Questions and Answers on a Nanobody for a Tail Assembly Chaperone

The target's only tryptophan lies in the site studied here, among helices that offer both greasy and acidic side chains. The target is a tail assembly chaperone, and the binder is a nanobody. Structure prediction supplies every pose and every verdict on binding below; nothing has been measured.

Target sequence: MREFTTSAKVAQQAGDGNKLPDVKFKLDKVEMTCRAPKDAQLAYLVAAASTSRTQEDQVAAVLDFFEQTLDPMSLRVFRKRLLDTDDEFDFSDAMGIFTHVVEEWSARPTGSGSDS
Starting binder: QVQLVESGGGLVQPGGSLRLSCAASGSLFGLYIHGWYRQAPGKQRELVAHITYNGRTNYADSVKGRFTISRDNAKNTVYLQMNSLKPEDTAVYYCNERFLLAGILRGYDPSEFTSWGQGTQVTVSS

Predicted complex (target, then binder):
């Protein structure tokens, strides 16, 4: 039987030059934090986007992204506002936040004119 | 299933204008970066412009000041306004979309996350 050990000790030896930073933003006046995702969480979102392209599936993937990456207090604020019928915060605002967070993680897009 | 449909091409005199449209269906528009590319006969396909959901744009030097990319999130549509057209702008124009997260994924082939339209012909001649 093959044994698998979690890799926390390996990370201490290797150095982590490719870690993504946490992203902070304000929803109105409330400070919010998206925590850096690990590779498995990114792979899950890629799979959801590449295998099913219905809008319903992609909406679910964006909501799962926030469930996975917002810290607990930020997630509570986000859900409370998004699910409140009287609140003007809606999914289009969440899409703007999603795009912002991913652009921060992409660092500075480089170059134009190259393609493939 | 994602579909990208270009329209608005045609024949126009030098100095004229055209507006290209690219309608995206079956995709959540905010997950993607959208772009316009063009390919003239005998040449390689080249970037014209791209736009993100938050409205950040980038243009090829040859079209700056003449072309404007924009988006309508309610209609899932990307536009290319082409002004002051020149004969060298003659090409087939393609729109594409690329999954936004592809820019931070390592070890993936970027072409796996890119969809292309069929293209629309733009001809600029006297």
């Amino acid at each position: 039987m093959r044994e698998f050990t979690t890799s926390a000790k390996v990370a201490q030896q290797a150095g982590d030059g490719n870690k993504l930073p946490d992203v902070k933003f304000k929803l109105d006046k409330v400070e919010m934090t998206c925590r850096a995702p690990k590779d498995a969480q990114l792979a899950y979102l890629v799979a959801a986007a590449s295998t099913s392209r219905t809008q319903e599936d992609q909406v679910a993937a964006v909501l799962d992204f926030f469930e996975q990456t917002l810290d607990p207090m930020s997630l509570r604020v986000f859900r409370k506002r998004l699910l409140d019928t009287d609140d003007e915060f809606d999914f289009s605002d969440a899409m703007g936040i999603f795009t912002h967070v991913v652009e921060e993680w992409s660092a500075r897009p480089t170059g134009s004119g190259s393609d493939s | 299933q994602v579909q990208l449909v270009e329209s608005g091409g045609g024949l126009v005199q030098p100095g004229g204008s055209l507006r290209l449209s690219c309608a995206a269906s079956g995709s959540l528009f905010g997950l993607y970066i959208h772009g316009w590319y063009r390919q003239a006969p005998g040449k390689q396909r080249e970037l014209v412009a791209h736009i993100t959901y938050n409205g950040r744009t980038n243009y090829a030097d040859s079209v700056k000041g003449r072309f404007t990319i924009s988006r309508d999130n309610a209609k899932n549509t990307v536009y290319l306004q082409m002004n002051s057209l020149k004969p060298e702008d003659t090409a087939v124009y393609y729109c594409n979309e690329r999954f936004l997260l592809a820019g931070i994924l390592r070890g993936y082939d970027p072409s796996e996350f890119t969809s292309w339209g069929q293209g629309t012909q733009v001809t600029v001649s006297s």

Every mutation is in the binder. In the starting model, binder Phe99, Leu105 and Phe113 gather around target Val46, Leu100 and Leu101 reach target Val102, and Ile104 meets target Trp105. Binder Leu28 and Leu31 cover target Gln58 and its neighbours, while binder Arg56 forms a salt bridge with target Glu103. This design is the first incumbent, and each mutant is compared with the incumbent of its moment.

1. Q: Can I order Gly30Ile without worrying about losing binding?
A: No, binding is predicted to drop. Gly30 makes only light contact with target Met95, Phe98 and Thr99, and Ile30 cannot be placed with confidence. Glycine has no side chain, so isoleucine's added bulk may crowd this spot. The incumbent stays.

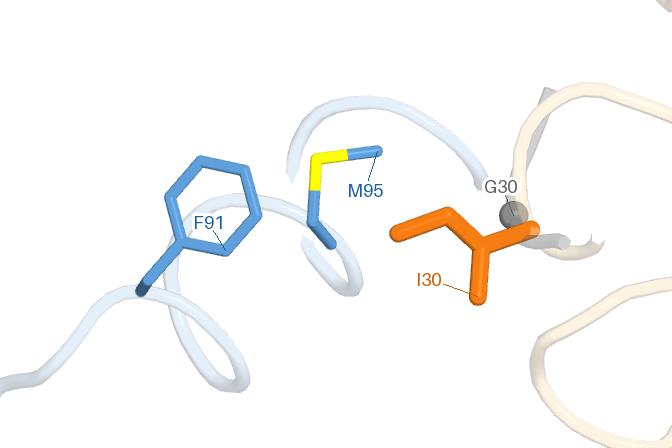
Gly30Ile, with the old side chain in gray, the new one in orange and target Phe91 and Met95 in blue. Only one of the repeated predictions is pictured each time, with dashes for its possible hydrogen bonds; the text counts only contacts that most of the models share.

2. Q: Is the mutant carrying Leu28Phe, Asn54Gly and Asn58Tyr together something I'd regret ordering, binding-wise?
A: Probably; predicted binding gets worse. Leu28 covers target Gln58, Val59, Phe91 and Met95 and adds a backbone hydrogen bond to Gln58. Asn54 rests on target Thr99, while Asn58 has no lasting contact. None of the three replacements settles into a reliable position, so the contacts cannot say which mutation does the harm. The incumbent stays.

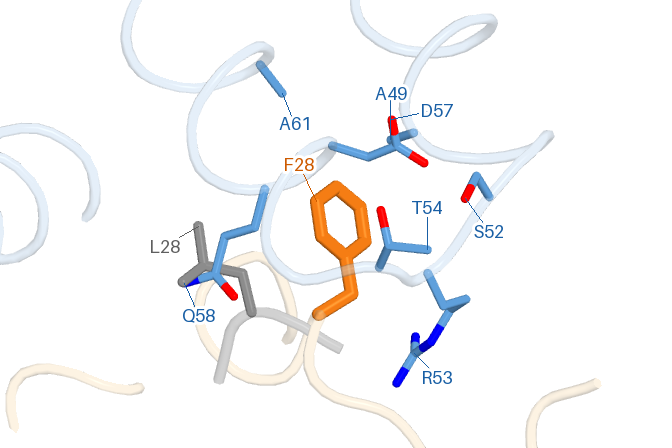
Leu28Phe near target residues including Ala49, Arg53, Gln58 and Ala61.

3. Q: Could you let me know whether Ile104Leu tends to improve or spoil binding to the target?
A: It is predicted to improve it. Ile104 touches target Trp105 and Ser106; Leu104 keeps both and adds Leu42 and Val102. The two side chains are equally greasy but differently branched, and leucine's shape probably suits this patch better. Leu104 is carried forward in the new incumbent.

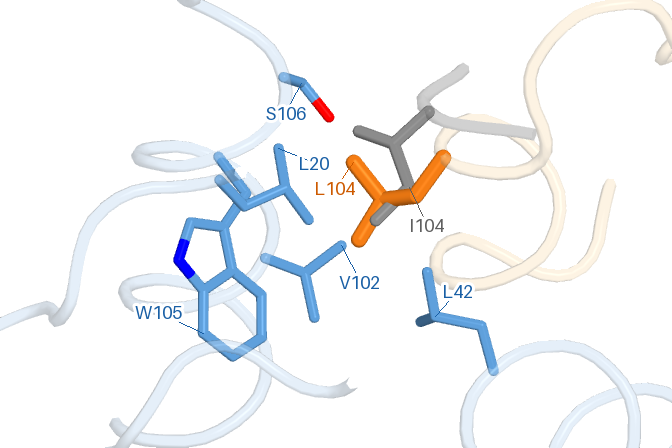
Ile104Leu beside target Leu20, Leu42, Val102, Trp105 and Ser106.

4. Q: Imagine a binder that differs from the incumbent only by Leu101Ala. How would its affinity for the target compare?
A: Comparable affinity is predicted, roughly unchanged. Leu101 leans on target Leu42, Leu45, Val46, Phe65 and Val102, whereas Ala101 only grazes Val46 and Val102. Elsewhere, binder Phe99 gains target Leu45 and Leu105 gains Asp39, while Val2 loses Arg53. These gains may offset the lost greasy surface. The incumbent stays.

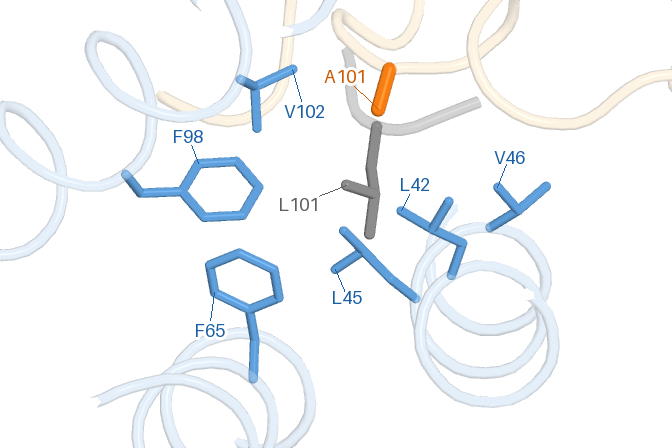
Leu101Ala with target Leu42, Leu45, Val46, Phe65, Phe98 and Val102.

5. Q: Before I put Leu28Tyr on the order sheet, tell me: does it hurt binding to the target?
A: Yes, predicted binding suffers. Leu28 has its greasy contacts and its backbone hydrogen bond to target Gln58; Tyr28 keeps only a faint touch on Gln58. Backbone hydrogen bonds from binder Gly26 to Gln58 and from Gly30 to target Thr99 vanish too. The larger, more polar tyrosine seems a poor fit in this setting. The incumbent stays.

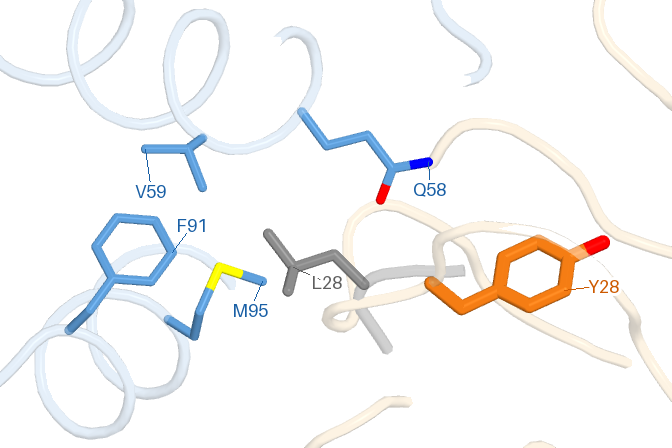
Leu28Tyr near target Gln58, Val59, Phe91 and Met95.

6. Q: Is the combination of Gly30Ser, Leu31Tyr and Leu100Gln tolerated without loss of affinity?
A: No, affinity is predicted to fall. Ser30 loses the backbone hydrogen bond to target Thr99. Tyr31 gives up Gln58 and Val62 but gains Met95, Phe98, Thr99 and Val102, with hydrogen bonds to Thr99 and the backbone of Met95. Gln100 trades Thr99 and Val102 for Ser106. The whole binder also moves, and the share of each mutation cannot be separated. Putting polar glutamine in a greasy spot may contribute. The incumbent stays.

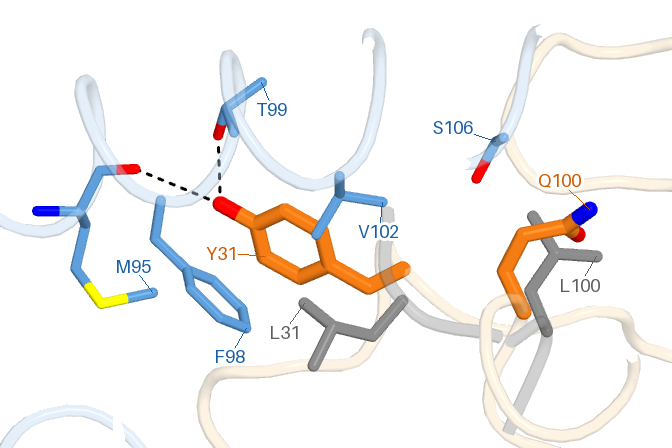
Leu31Tyr and Leu100Gln, the old binder laid onto the new pose, with target Met95, Phe98, Thr99, Val102 and Ser106.

7. Q: Can I order Leu100Ile without worrying about losing binding?
A: No, binding is expected to drop. Leu100 rests on target Thr99 and Val102; Ile100 keeps Val102 and swaps Thr99 for Phe98. Nearby, binder Leu28 loses target Phe91 and Met95, and Tyr53 also loses Met95. Both side chains are greasy, so the difference in shape is the likelier cause. The incumbent stays.

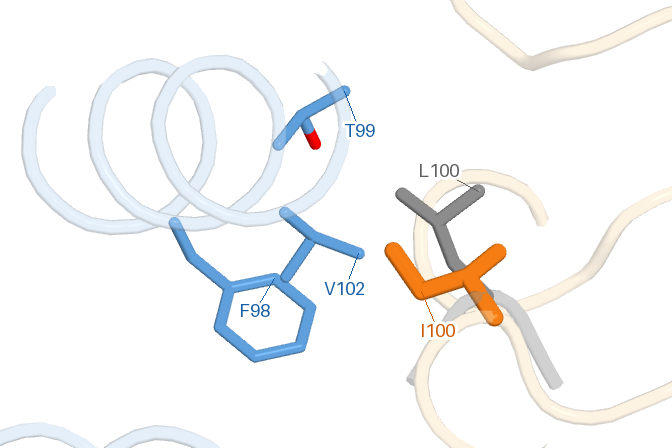
Leu100Ile against target Phe98, Thr99 and Val102.

8. Q: Is the mutant joining Leu28Tyr, Leu100Ile and Leu101Ala something I'd regret ordering, binding-wise?
A: No, it improves predicted binding. Tyr28 now covers target Gln55, Val59 and Met95 and keeps the backbone hydrogen bond to Gln58. Ile100 reaches Phe98, Thr99 and Val102, and Ala101 retains Val102. Singly, the first two mutations look harmful and the third neutral, so the benefit belongs to the combination. The smaller alanine may give its neighbours room. All three are carried forward.

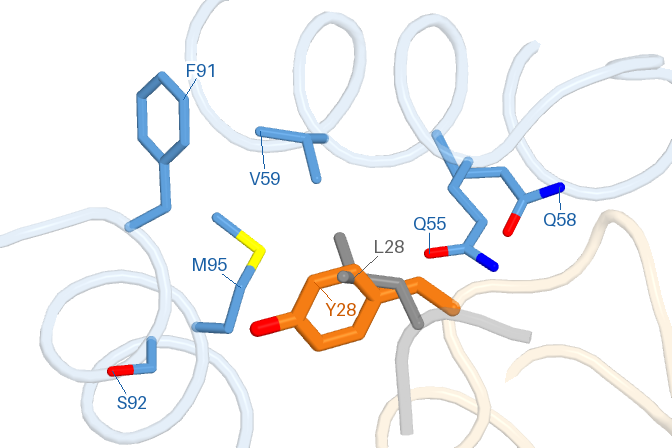
Leu28Tyr in the triple mutant, with target Gln55, Gln58, Val59, Phe91, Ser92 and Met95.

9. Q: Could you tell me whether Gly26Asn tends to improve or spoil binding to the target?
A: It seems to do neither, by prediction. Gly26 makes a backbone hydrogen bond to target Gln58, and Asn26 makes the same one. Because that bond comes from the backbone, changing the side chain plausibly matters little. The incumbent stays.

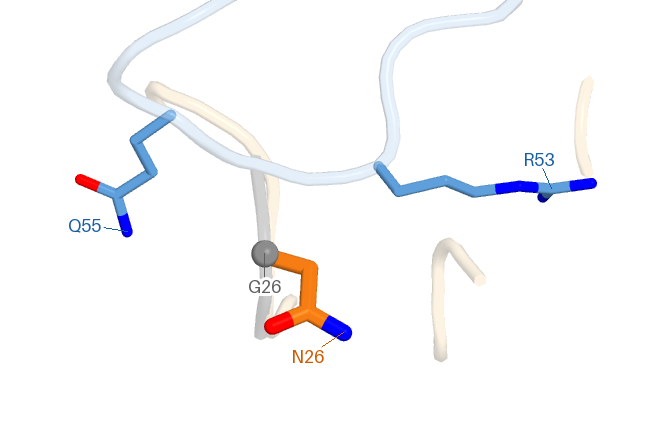
Gly26Asn near target Arg53 and Gln55.

10. Q: Imagine a binder that differs from the incumbent only by Phe99Leu. How would its affinity for the target compare?
A: Lower affinity is predicted. Phe99 fills a greasy patch of target Leu45, Val46, Ala49 and Phe98; Leu99 keeps only Val46 and Ala49. Binder Tyr32 also loses its hydrogen bond to the backbone of target Ala49. Leucine is smaller and lacks an aromatic ring, which probably leaves the patch less well covered. The incumbent stays.

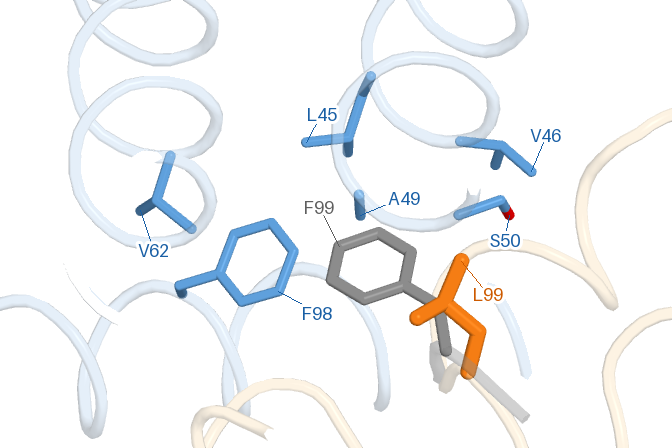
Phe99Leu with target Leu45, Val46, Ala49, Ser50, Val62 and Phe98.

11. Q: Before I put Ser27Phe on the order sheet, tell me: does it hurt binding to the target?
A: Yes, predicted binding suffers badly. Ser27 makes a backbone hydrogen bond to target Gln55, which Phe27 loses, leaving a slight touch. Binder Gly26 loses its backbone bond to target Gln58 as well, though Tyr28 gains Phe91. A large greasy ring seems unsuited to this polar spot. The incumbent stays.

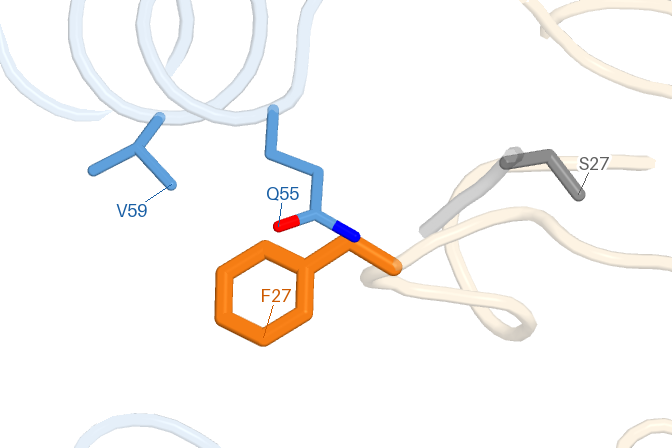
Ser27Phe, the old binder laid onto the new pose, with target Gln55 and Val59.

12. Q: Is Leu104Phe tolerated without loss of affinity?
A: No, a large loss of affinity is predicted. Leu104 sits on target Leu42, Trp105 and Ser106. Phe104 keeps these and adds Leu20 and Val102, yet the binder shifts, and the bonds from Gly26 to target Gln58 and from Tyr32 to the backbone of target Ala49 disappear. Phenylalanine's extra bulk may force that movement; its own contacts do not explain the loss. The incumbent stays.

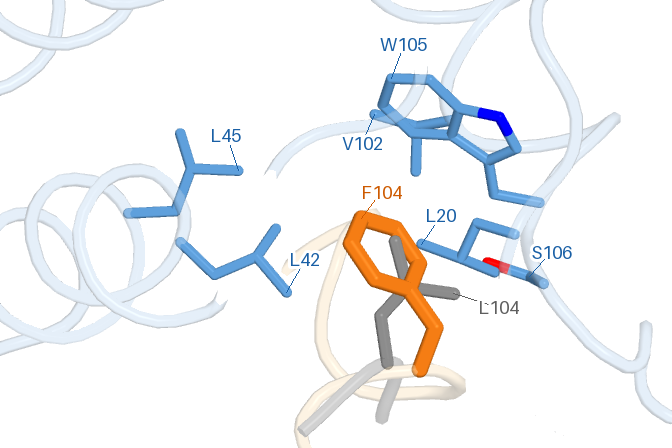
Leu104Phe among target Leu20, Leu42, Leu45, Val102, Trp105 and Ser106.

13. Q: Can I order Tyr53Ser without worrying about losing binding?
A: Yes, binding is predicted to improve. Tyr53 rests on target Thr99, while Ser53 only brushes Thr99 and Glu103. Elsewhere, binder Arg106 gains a salt bridge with target Asp39. A large aromatic side chain seems unnecessary here, but the contacts do not firmly explain the gain. Ser53 is carried forward.

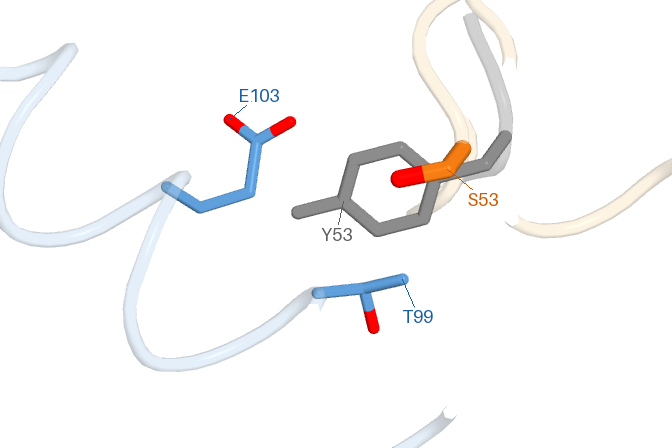
Tyr53Ser beside target Thr99 and Glu103.

14. Q: Is Asn58Lys something I'd regret ordering, binding-wise?
A: Not really; predicted binding is unchanged. Asn58 has a faint contact with target Asp115, and Lys58 has no lasting one, despite the opposite charges. The salt bridge between binder Arg106 and target Asp39 also disappears, without a visible penalty. Position 58 probably contributes little. The incumbent stays.

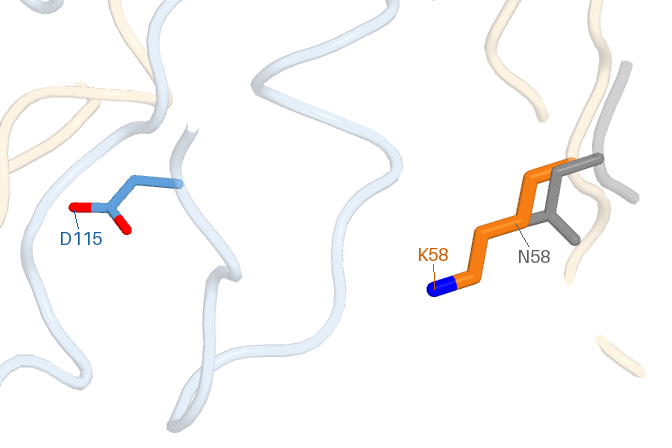
Asn58Lys near target Asp115.

15. Q: Could you let me know whether Arg98Glu tends to improve or spoil binding to the target?
A: It seems to do neither, by prediction. Neither Arg98 nor Glu98 has a lasting target contact, which probably explains why even a reversed charge is tolerated. Binder Asn54 gains a hydrogen bond to target Glu103, with no clear benefit. The incumbent stays.

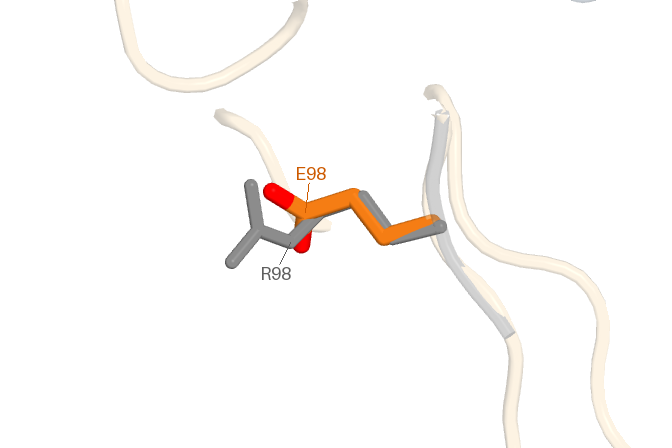
Arg98Glu, with no target residue close enough to be drawn.

16. Q: Imagine a binder that differs from the incumbent by Tyr28Leu, Ile100Ala and Phe113Tyr together. How would its affinity for the target compare?
A: Lower affinity is predicted. Leu28 keeps its backbone bond to target Gln58 but loses Phe91 and Met95. Ala100 gives up Phe98 and Thr99, with only light contact left at Val102 and Ser106. Tyr113 keeps Val46 but loses Ser50. Less greasy surface at position 100 may contribute, though the three effects cannot be separated. The incumbent stays.

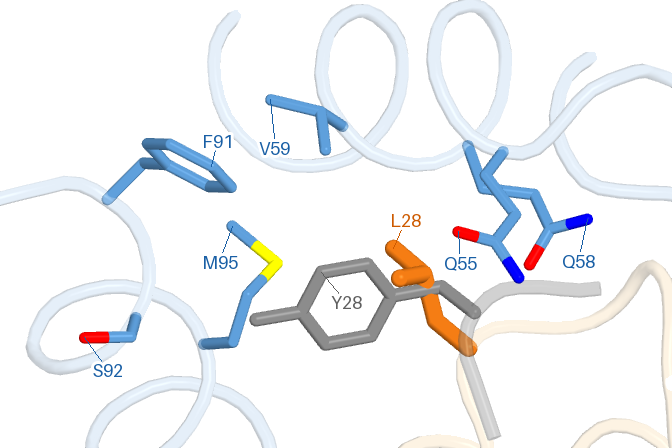
Tyr28Leu with target Gln55, Gln58, Val59, Phe91, Ser92 and Met95.

The overall best is therefore the mutant from question 13, carrying Leu28Tyr, Tyr53Ser, Leu100Ile, Leu101Ala and Ile104Leu. It is predicted to bind far better than the starting design, with moderate confidence in its modelled interface.

Final binder: QVQLVESGGGLVQPGGSLRLSCAASGSYFGLYIHGWYRQAPGKQRELVAHITSNGRTNYADSVKGRFTISRDNAKNTVYLQMNSLKPEDTAVYYCNERFIAAGLLRGYDPSEFTSWGQGTQVTVSS

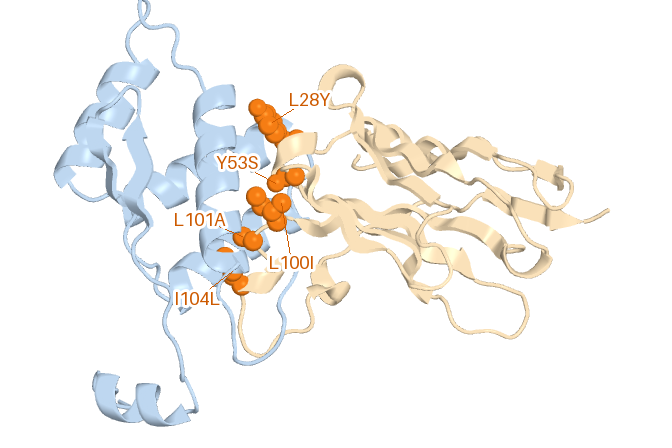
The whole final complex, target pale blue and binder pale orange, with the side chains that differ from the start as orange spheres.

What does this target want from a binder? The predictions favor a greasy core. Phenylalanine at 99 suits target Leu45, Val46, Ala49 and Phe98 better than leucine does. Leucine at 104 suits Leu42 and Trp105 better than isoleucine or the bulkier phenylalanine.

Positions 28, 100 and 101 are best chosen together: tyrosine, isoleucine and alanine work as a set, although the first two look harmful alone. Glutamine or alanine at 100, tyrosine at 31 and tyrosine at 113 appear only in losing combinations, so the case against each is tentative.

Near target Gln55 and Gln58, backbone hydrogen bonds favor keeping serine at 27 and avoiding phenylalanine there. Position 26 accepts asparagine. Glycine at 30 is the safer choice, since isoleucine looks harmful and serine appears only in a losing combination. Small, polar serine is favored at 53, while 58 tolerates lysine and 98 tolerates glutamate.

Arginine at 56, paired with target Glu103, and arginine at 106, facing Asp16 and Asp39, match the target's acidic side chains. Neither has been varied, and losing the Asp39 bridge carries no visible cost in one mutant, so their importance remains open.